# Mutations in a minibinder against a Marinomonas VasI/EvfG family protein

The starting design is a 66-residue, four-helix minibinder that sits across a helical stretch and neighbouring strands of its target, a type VI secretion system VasI/EvfG family protein from Marinomonas. All structures and binding effects described here come from computation, not from experiment.

Target: MNFRCVIISLWFITGAAWGASNCESESSNQAFNACLIKSLTADFLSPKVDNGRWVYSLHPKKEEQERSTFIATLLSSSKIHYLDNPVAMTVRCDNKKTELEIHWDGVVIQEGKVNITYHFDDALPQPAKWPLSLAQQSVYVSNPGDFIQTLATKRTFRVQISSQDAPTVSATFYLKGLSNLLPHMQGICF

Starting design: MTRKEKIEKMQEIVSELDKEDASLLLQALEKIEEEGSLSPEFEFLVSALNPFAKEKLDEMIEIYEQ

Structure prediction before any mutation:
């Protein structure tokens, strides 16, 4: 029995008929492209919220898959001063298992030789002992669920990594929009 | 390529992706449409997902620009 042919036929028929066919009549190629992208995104995420500079994706589970996932990324407003790379903060959630990663692309973080400090808004810096990724370019924030909910109440988050053997690096994150993403995280991250 | 062909190729690529990858890549195209180029933040996020998603983003951009 060839399930591939049946599946392919059903998907192509339903997708093509409902998605983007109305876009062909647009008066310009720019209008066509905008229509096509809007049509293709119609089956994803709820209407946009003000998410600031966060880029996010939500994948709701189907009953048979039993997997809901959420991912969101925010780039720092600053760049690593001796590199041309921003710092990325990524939330990853799968079935109430949550990660908050801060990735310092191009920086090697030497375990046991660095001091991590952070602060919110105008508060004083606090020390952190966040575990490293295997490639030693990222740190994973401890208690990420609670930390994300705290972040959602703040305007800025600053992180600094200092070492005797390497230049100090820092990142500033403008957190606007995170609070509006919290409803999308319920049941997936928390 | 024709508009119909562009629609069909885009729909095929989207169907090959899981939904979170597809949503992210479509957001990247939306930013290109709005701003004229892909920002470093979208390039970084796609690279963090997997090489297959990066490959598909490149295919979508090529189709989009035709």
């Amino acid at each position: 029995m060839n399930f591939r042919c049946v599946i392919i036929s059903l998907w192509f028929i339903t997708g093509a008929a409902w998605g983007a066919s109305n876009c062909e009549s647009e008066s310009s190629n720019q209008a066509f492209n905008a229509c096509l992208i809007k049509s293709l995104t119609a089956d994803f995420l709820s209407p946009k919220v003000d998410n600031g500079r966060w880029v996010y994706s939500l994948h709701p589970k189907k009953e048979e898959q039993e997997r809901s996932t959420f991912i969101a990324t925010l780039l720092s407003s600053s760049k690593i001063h001796y590199l041309d790379n921003p710092v990325a903060m990524t939330v990853r959630c799968d079935n109430k298992k949550t990660e908050l990663e801060i990735h310092w692309d191009g920086v090697v973080i030497q375990e046991g030789k660095v001091n991590i400090t952070y602060h919110f808004d105008d508060a004083l810096p606090q020390p952190a002992k966040w575990p490293l990724s295997l490639a030693q370019q990222s740190v994973y924030v401890s208690n990420p669920g609670d930390f994300i909910q705290t972040l959602a109440t703040k305007r800025t988050f600053r992180v600094q990594i200092s070492s005797q053997d390497a230049p100090t690096v820092s990142a500033t994150f403008y957190l606007k929009g995170l609070s509006n993403l919290l409803p999308h995280m319920q049941g997936i991250c928390f | 390529m024709t508009r119909k062909e562009k629609i069909e190729k885009m729909q095929e690529i989207v169907s090959e992706l899981d939904k979170e990858d597809a949503s992210l890549l479509l957001q990247a195209l939306e930013k290109i449409e709005e701003e004229g180029s892909l920002s470093p933040e979208f390039e970084f996020l796609v690279s963090a997902l997997n090489p297959f998603a990066k490959e598909k983003l490149d295919e979508m951009i090529e189709i989009y620009e035709q």

In binder helix 1, Arg3 hydrogen-bonds to the target's backbone at Glu24, Glu26 and Ser28, while Ile7 and Met10 cover target Phe32 and Leu40, respectively. Helix 2 follows target Ile37, Leu40 and Phe44, and helix 3 lies over the strand residues Val55, Thr73 and Leu75. Helix 4 reaches the target through binder Tyr64.

Each mutant is made from, and compared with, the template, meaning the best design so far. All mutations are in the binder.

## Y64R

The sequence containing Y64R is predicted to bind the target about as tightly as the template. Binder Tyr64 rests against target Asn33 and Ile37, whereas arginine touches only Asn33. Small gains and losses appear elsewhere, and the aromatic ring seems dispensable. The mutation is not kept.

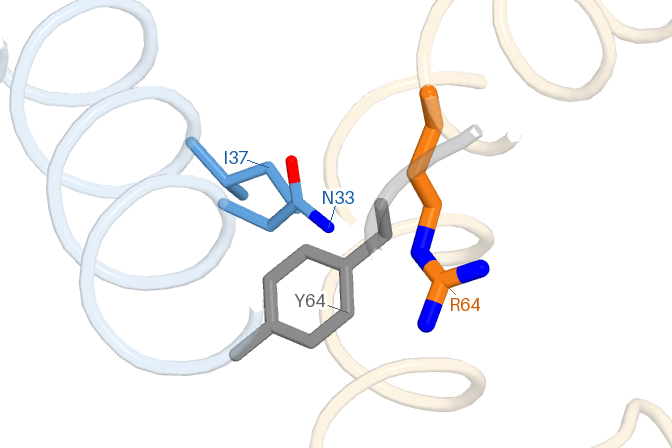
Y64R beside target Asn33 and Ile37, with the old side chain in gray, the new one in orange and target residues in blue. These views use one predicted model apiece and draw its polar contacts as dashes; the discussion ignores those that don't recur across predictions.

## L26M

Basically, L26M leaves predicted binding where it is. In helix 2, methionine meets target Leu40 and Thr41 just as leucine does, suggesting that either hydrophobic side chain can fill this space. The template keeps Leu26.

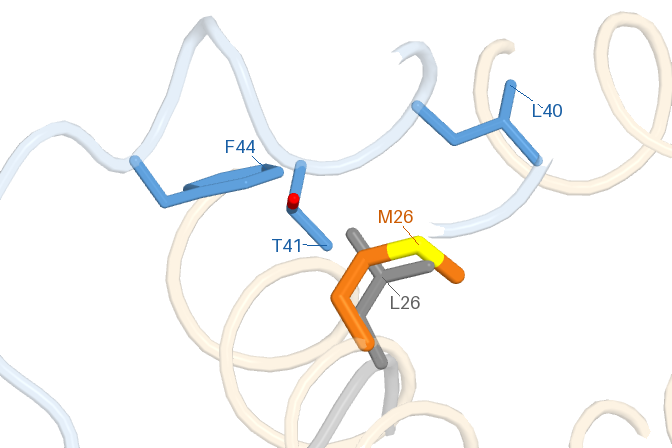
L26M with target Leu40, Thr41 and Phe44.

## F44Y and Y64L

The binder is modified through F44Y and Y64L together, and its computed affinity rises. Binder Tyr44, in helix 3, retains phenylalanine's contact with target Leu75 but not with Ala88. Binder Leu64 stays against target Asn33 and Ile37 and adds a hydrogen bond from its backbone to Asn33, while binder Lys6 loses its bond to that residue.

Leucine may fit more easily against the target helix, but neither mutation is tried alone, so the credit cannot be assigned. Both enter the template.

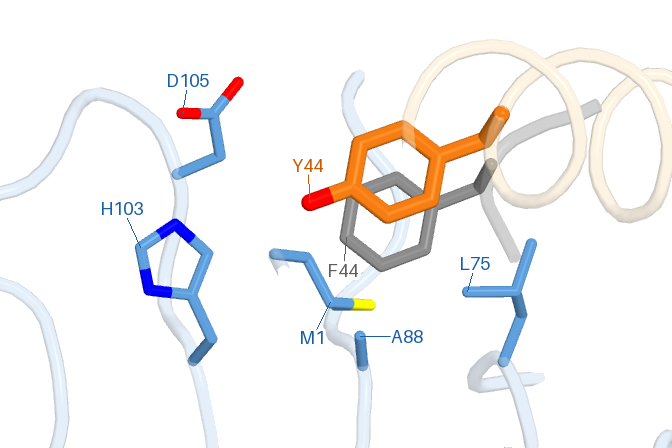
F44Y with nearby target residues, including Leu75 and Ala88.

## R3V and M10F

With R3V and M10F applied, binding is predicted to be greatly reduced. The mutant cannot be placed reliably on the target, so its contacts are unknown. Valine cannot supply the side-chain hydrogen bonds of binder Arg3, and a rigid phenylalanine may crowd target Leu36 and Leu40 where flexible Met10 fits. Either helix 1 mutation could be responsible, and neither is kept.

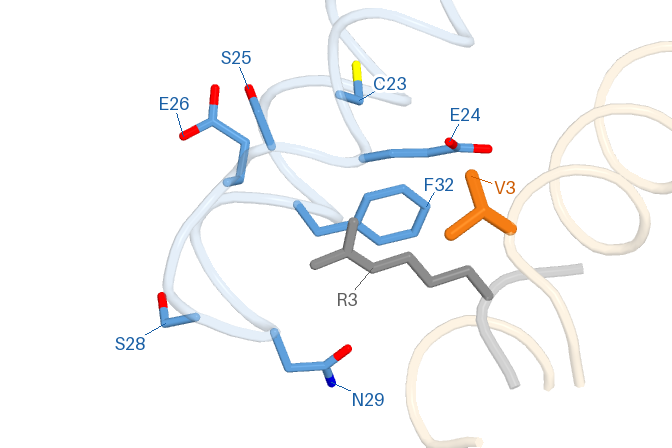
R3V with target Glu24, Glu26, Ser28, Asn29 and Phe32.

## E30I

E30I has little effect on modelled binding. In this template, Glu30 of helix 2 only grazes target Ile37. Isoleucine makes a fuller hydrophobic contact there, the binder shifts, and its Tyr44 reaches target Ala88. The added contacts bring no clear benefit, so Glu30 stays.

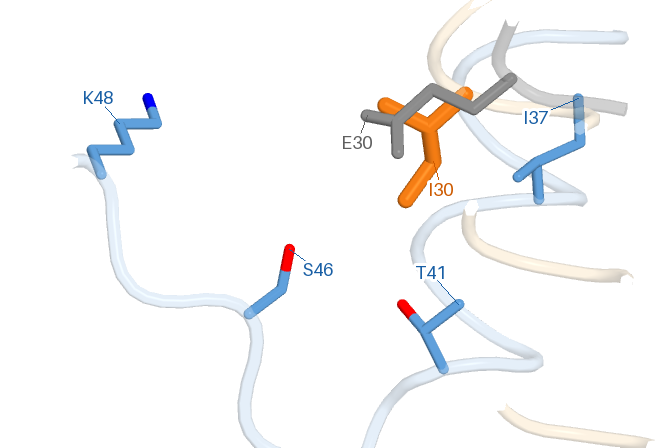
E30I with target Ile37, Thr41, Ser46 and Lys48.

## Y44N

If Y44N were made, binding would be expected to suffer. Binder Tyr44 leans on target Leu75, but the small, polar asparagine finds no lasting partner. The binder moves, losing contacts from its Gln27, Phe42 and Leu45 to target Tyr56, Val55 and Thr73, respectively. An aromatic ring here, whether phenylalanine or tyrosine, probably helps seat helix 3 on the strands. The template retains Tyr44.

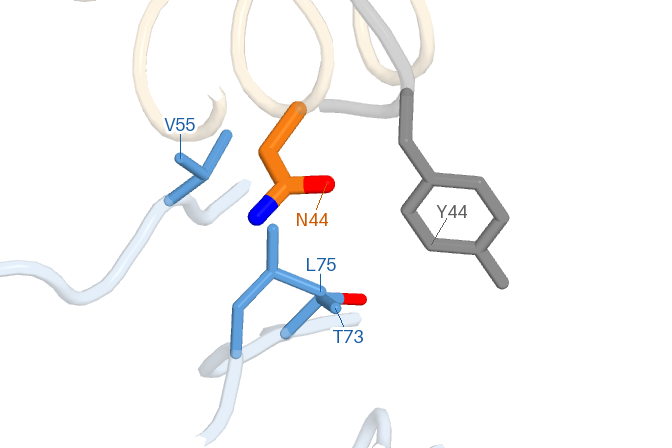
Y44N near target Val55, Thr73 and Leu75, with the old binder laid onto the new pose.

## F42Y

The sequence containing F42Y is predicted to bind the target more tightly. In helix 3, Phe42 touches target Val55, yet tyrosine has no stable target contact in this model, so the local contacts do not explain the gain.

The benefit may be indirect: binder Glu35 gains a salt bridge to target Arg53, and binder Glu41 reaches target Val55, although binder Lys31 also brings a like charge near Arg53. F42Y joins the template.

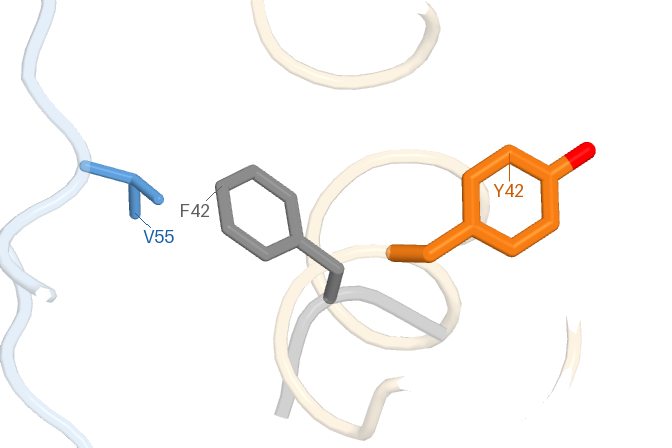
F42Y with target Val55.

## E30F

Basically, E30F pushes predicted binding downward. In the current template, binder Glu30 lies against target Ile37, hydrogen-bonds to Thr41 and forms a salt bridge with Lys48. Phenylalanine preserves only the Ile37 contact. Losing the polar interactions is the likely cost, which fits the tolerance of isoleucine in an earlier template that lacks them. The mutation is dropped.

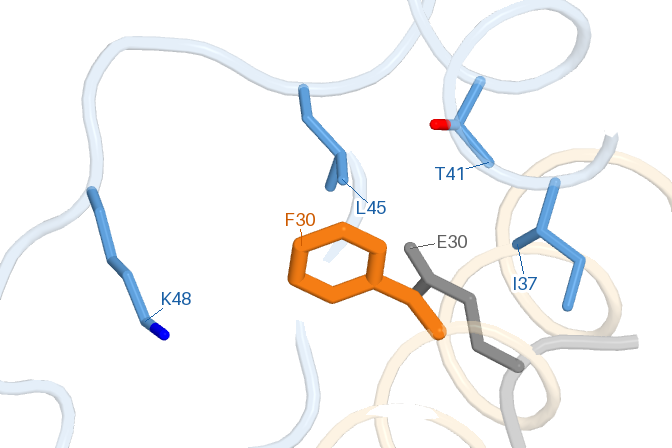
E30F with target Ile37, Thr41, Leu45 and Lys48.

## K4H

The binder is modified through K4H, and its computed affinity holds steady. Lysine and histidine alike merely brush target Glu24, so this helix 1 position appears peripheral. Lys4 remains in the template.

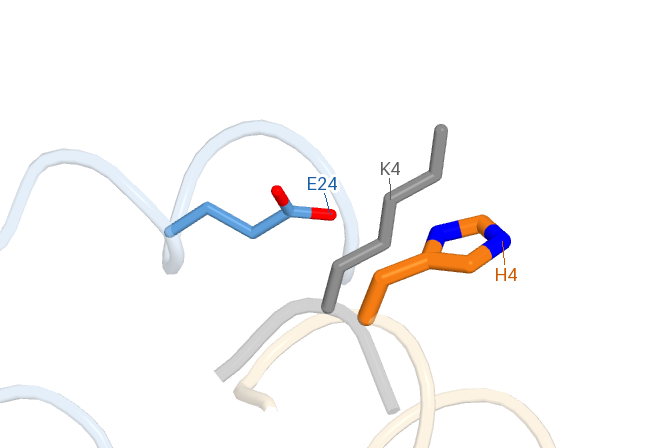
K4H with target Glu24.

## R3H and E30G

With R3H and E30G applied, modelled binding is reduced. Binder His3 still touches target Phe32 and bonds to the backbone of Glu24, but lacks the longer arginine's hydrogen bonds to Glu26, Ser28 and Asn29. Binder Gly30 gives up target Thr41 and Lys48 and scarcely reaches Ile37; glycine also tends to destabilize helices. Both mutations plausibly contribute, and neither is carried forward.

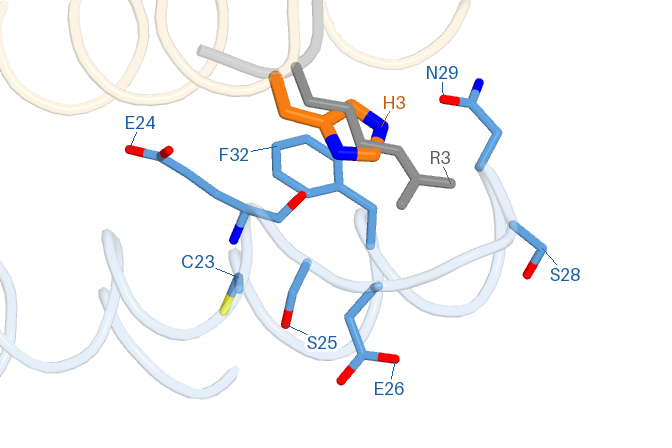
R3H with target Glu24, Glu26, Ser28, Asn29 and Phe32.

## E33R

E33R weakens predicted binding. Glu33, in binder helix 2, sits against target Ala34 and Ile37, while arginine keeps only Ala34. No salt bridge to the target is lost, so poorer coverage of Ile37 is a possible cause, though the charge reversal could also matter. The template is unchanged.

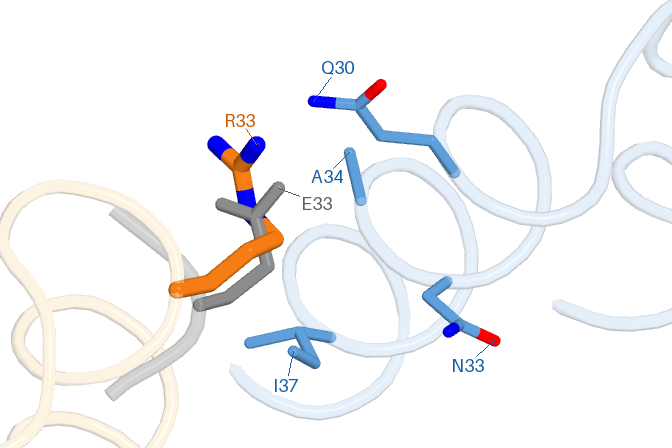
E33R with target Gln30, Asn33, Ala34 and Ile37.

## Q27Y

If Q27Y were made, binding would be severely compromised, according to the prediction. Gln27, in binder helix 2, touches target Val55 and hydrogen-bonds to the backbone of Tyr56. Tyrosine holds neither contact. The binder shifts, and its Glu35 and Glu41 lose their salt bridges to target Arg53, which new contacts with target Leu75 and Arg92 do not offset. A slender amide probably suits this strand backbone better than a bulky ring. Gln27 is retained.

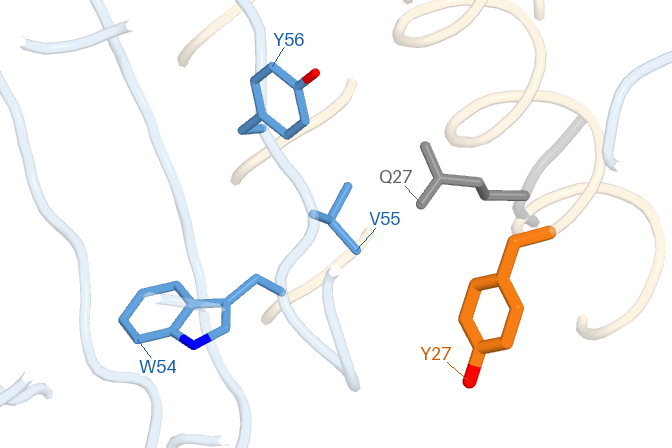
Q27Y with target Trp54, Val55 and Tyr56.

## K4N

The sequence containing K4N is expected to bind with roughly unchanged tightness. Asparagine, like lysine, hardly meets target Glu24, and contacts gained elsewhere with target Leu40 and Leu45 make no evident difference. The template again keeps Lys4.

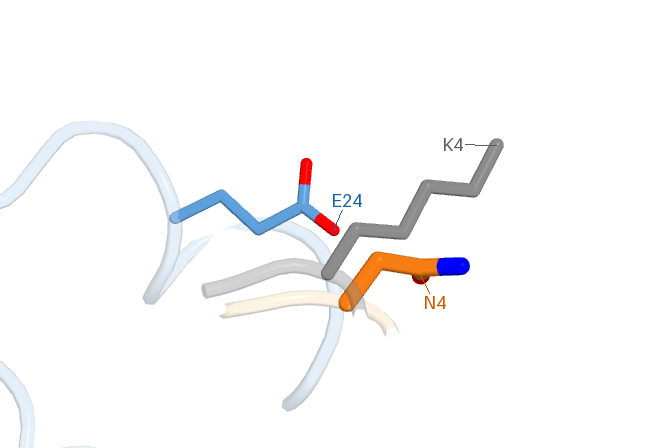
K4N with target Glu24.

## L26V and L29N

Together, L26V and L29N push predicted binding sharply downward. In the template, binder Leu26 covers target Leu40 and Phe44, and binder Leu29 covers Ile37. The mutant has no trustworthy bound arrangement to compare. Shortening one leucine and making the other polar probably spoils the hydrophobic face of helix 2, although their separate effects are unknown. Both mutations are discarded.

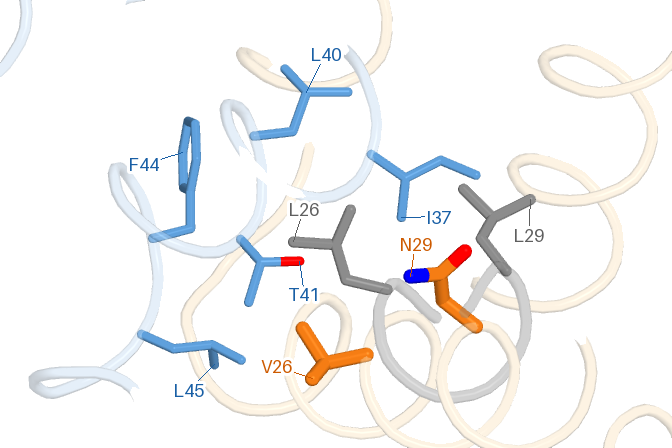
L26V and L29N near target Ile37, Leu40 and Phe44, with the mutant laid onto the template's pose.

## E41Y

The binder is modified through E41Y, and its computed affinity rises. Glu41, in helix 3, forms a salt bridge with target Arg53 and touches Val55 and Leu75. Tyrosine keeps Leu75 and extends to a target loop, resting against Pro86 and hydrogen-bonding to Asn85.

Elsewhere, binder Glu20 gains contact with target Pro60 and binder Lys31 bonds to the backbone of target Gly52, no longer holding its charge close to Arg53. Binder Tyr44 loses its contacts with target Thr73. The ring's broader surface and the new hydrogen bonds apparently outweigh the losses, and E41Y is kept.

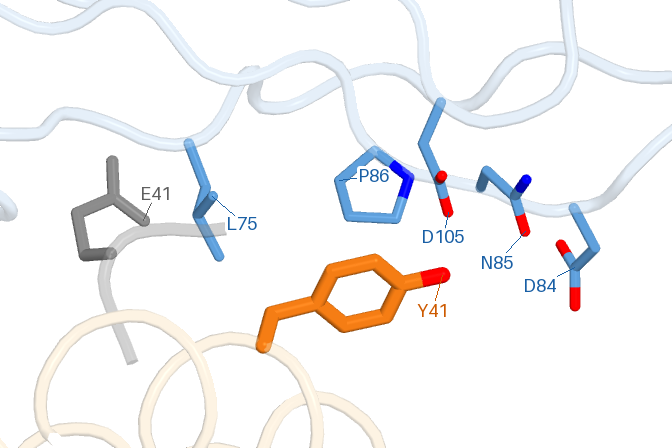
E41Y near target Leu75, Asn85 and Pro86, with the old binder laid onto the new pose.

## The final design and the target's preferences

The best design overall carries E41Y, F42Y, F44Y and Y64L. It is predicted to bind far better than the starting design, with a confidently modelled interface.

Final design: MTRKEKIEKMQEIVSELDKEDASLLLQALEKIEEEGSLSPYYEYLVSALNPFAKEKLDEMIEILEQ

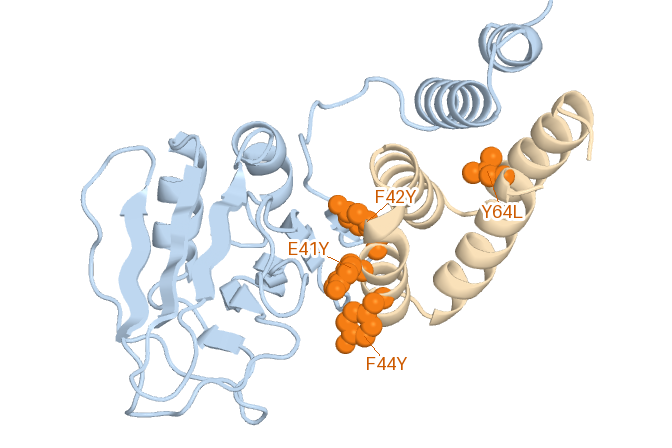
The final complex, with the target in pale blue, the binder in pale orange and the side chains changed from the start as orange spheres.

Along the target's helical stretch, the predictions favor hydrophobic side chains at binder positions 7, 10, 26 and 29, covering target Phe32, Leu36, Ile37 and Leu40. Methionine serves as well as leucine at 26, and binder Glu33 and Leu64 add cover over target Ile37. The favored polar anchors are binder Arg3 for the backbone around target Glu24, binder Gln27 for the backbone of target Tyr56, and binder Glu30 for target Lys48.

Over the strands and adjoining loop, the predictions favor tyrosines at binder positions 41 and 42, with Tyr42 touching target Val55 and Leu75 in the final model. They also prefer an aromatic residue to asparagine at binder position 44, although Tyr44 is not among the final contacts. Binder position 4 tolerates both replacements tried.

The predictions argue against bulky rings at binder positions 27 and 30 and against arginine at 33. On the less specific evidence of paired mutations, they also discourage shortening binder Arg3 or making the leucine face of helix 2 smaller and more polar.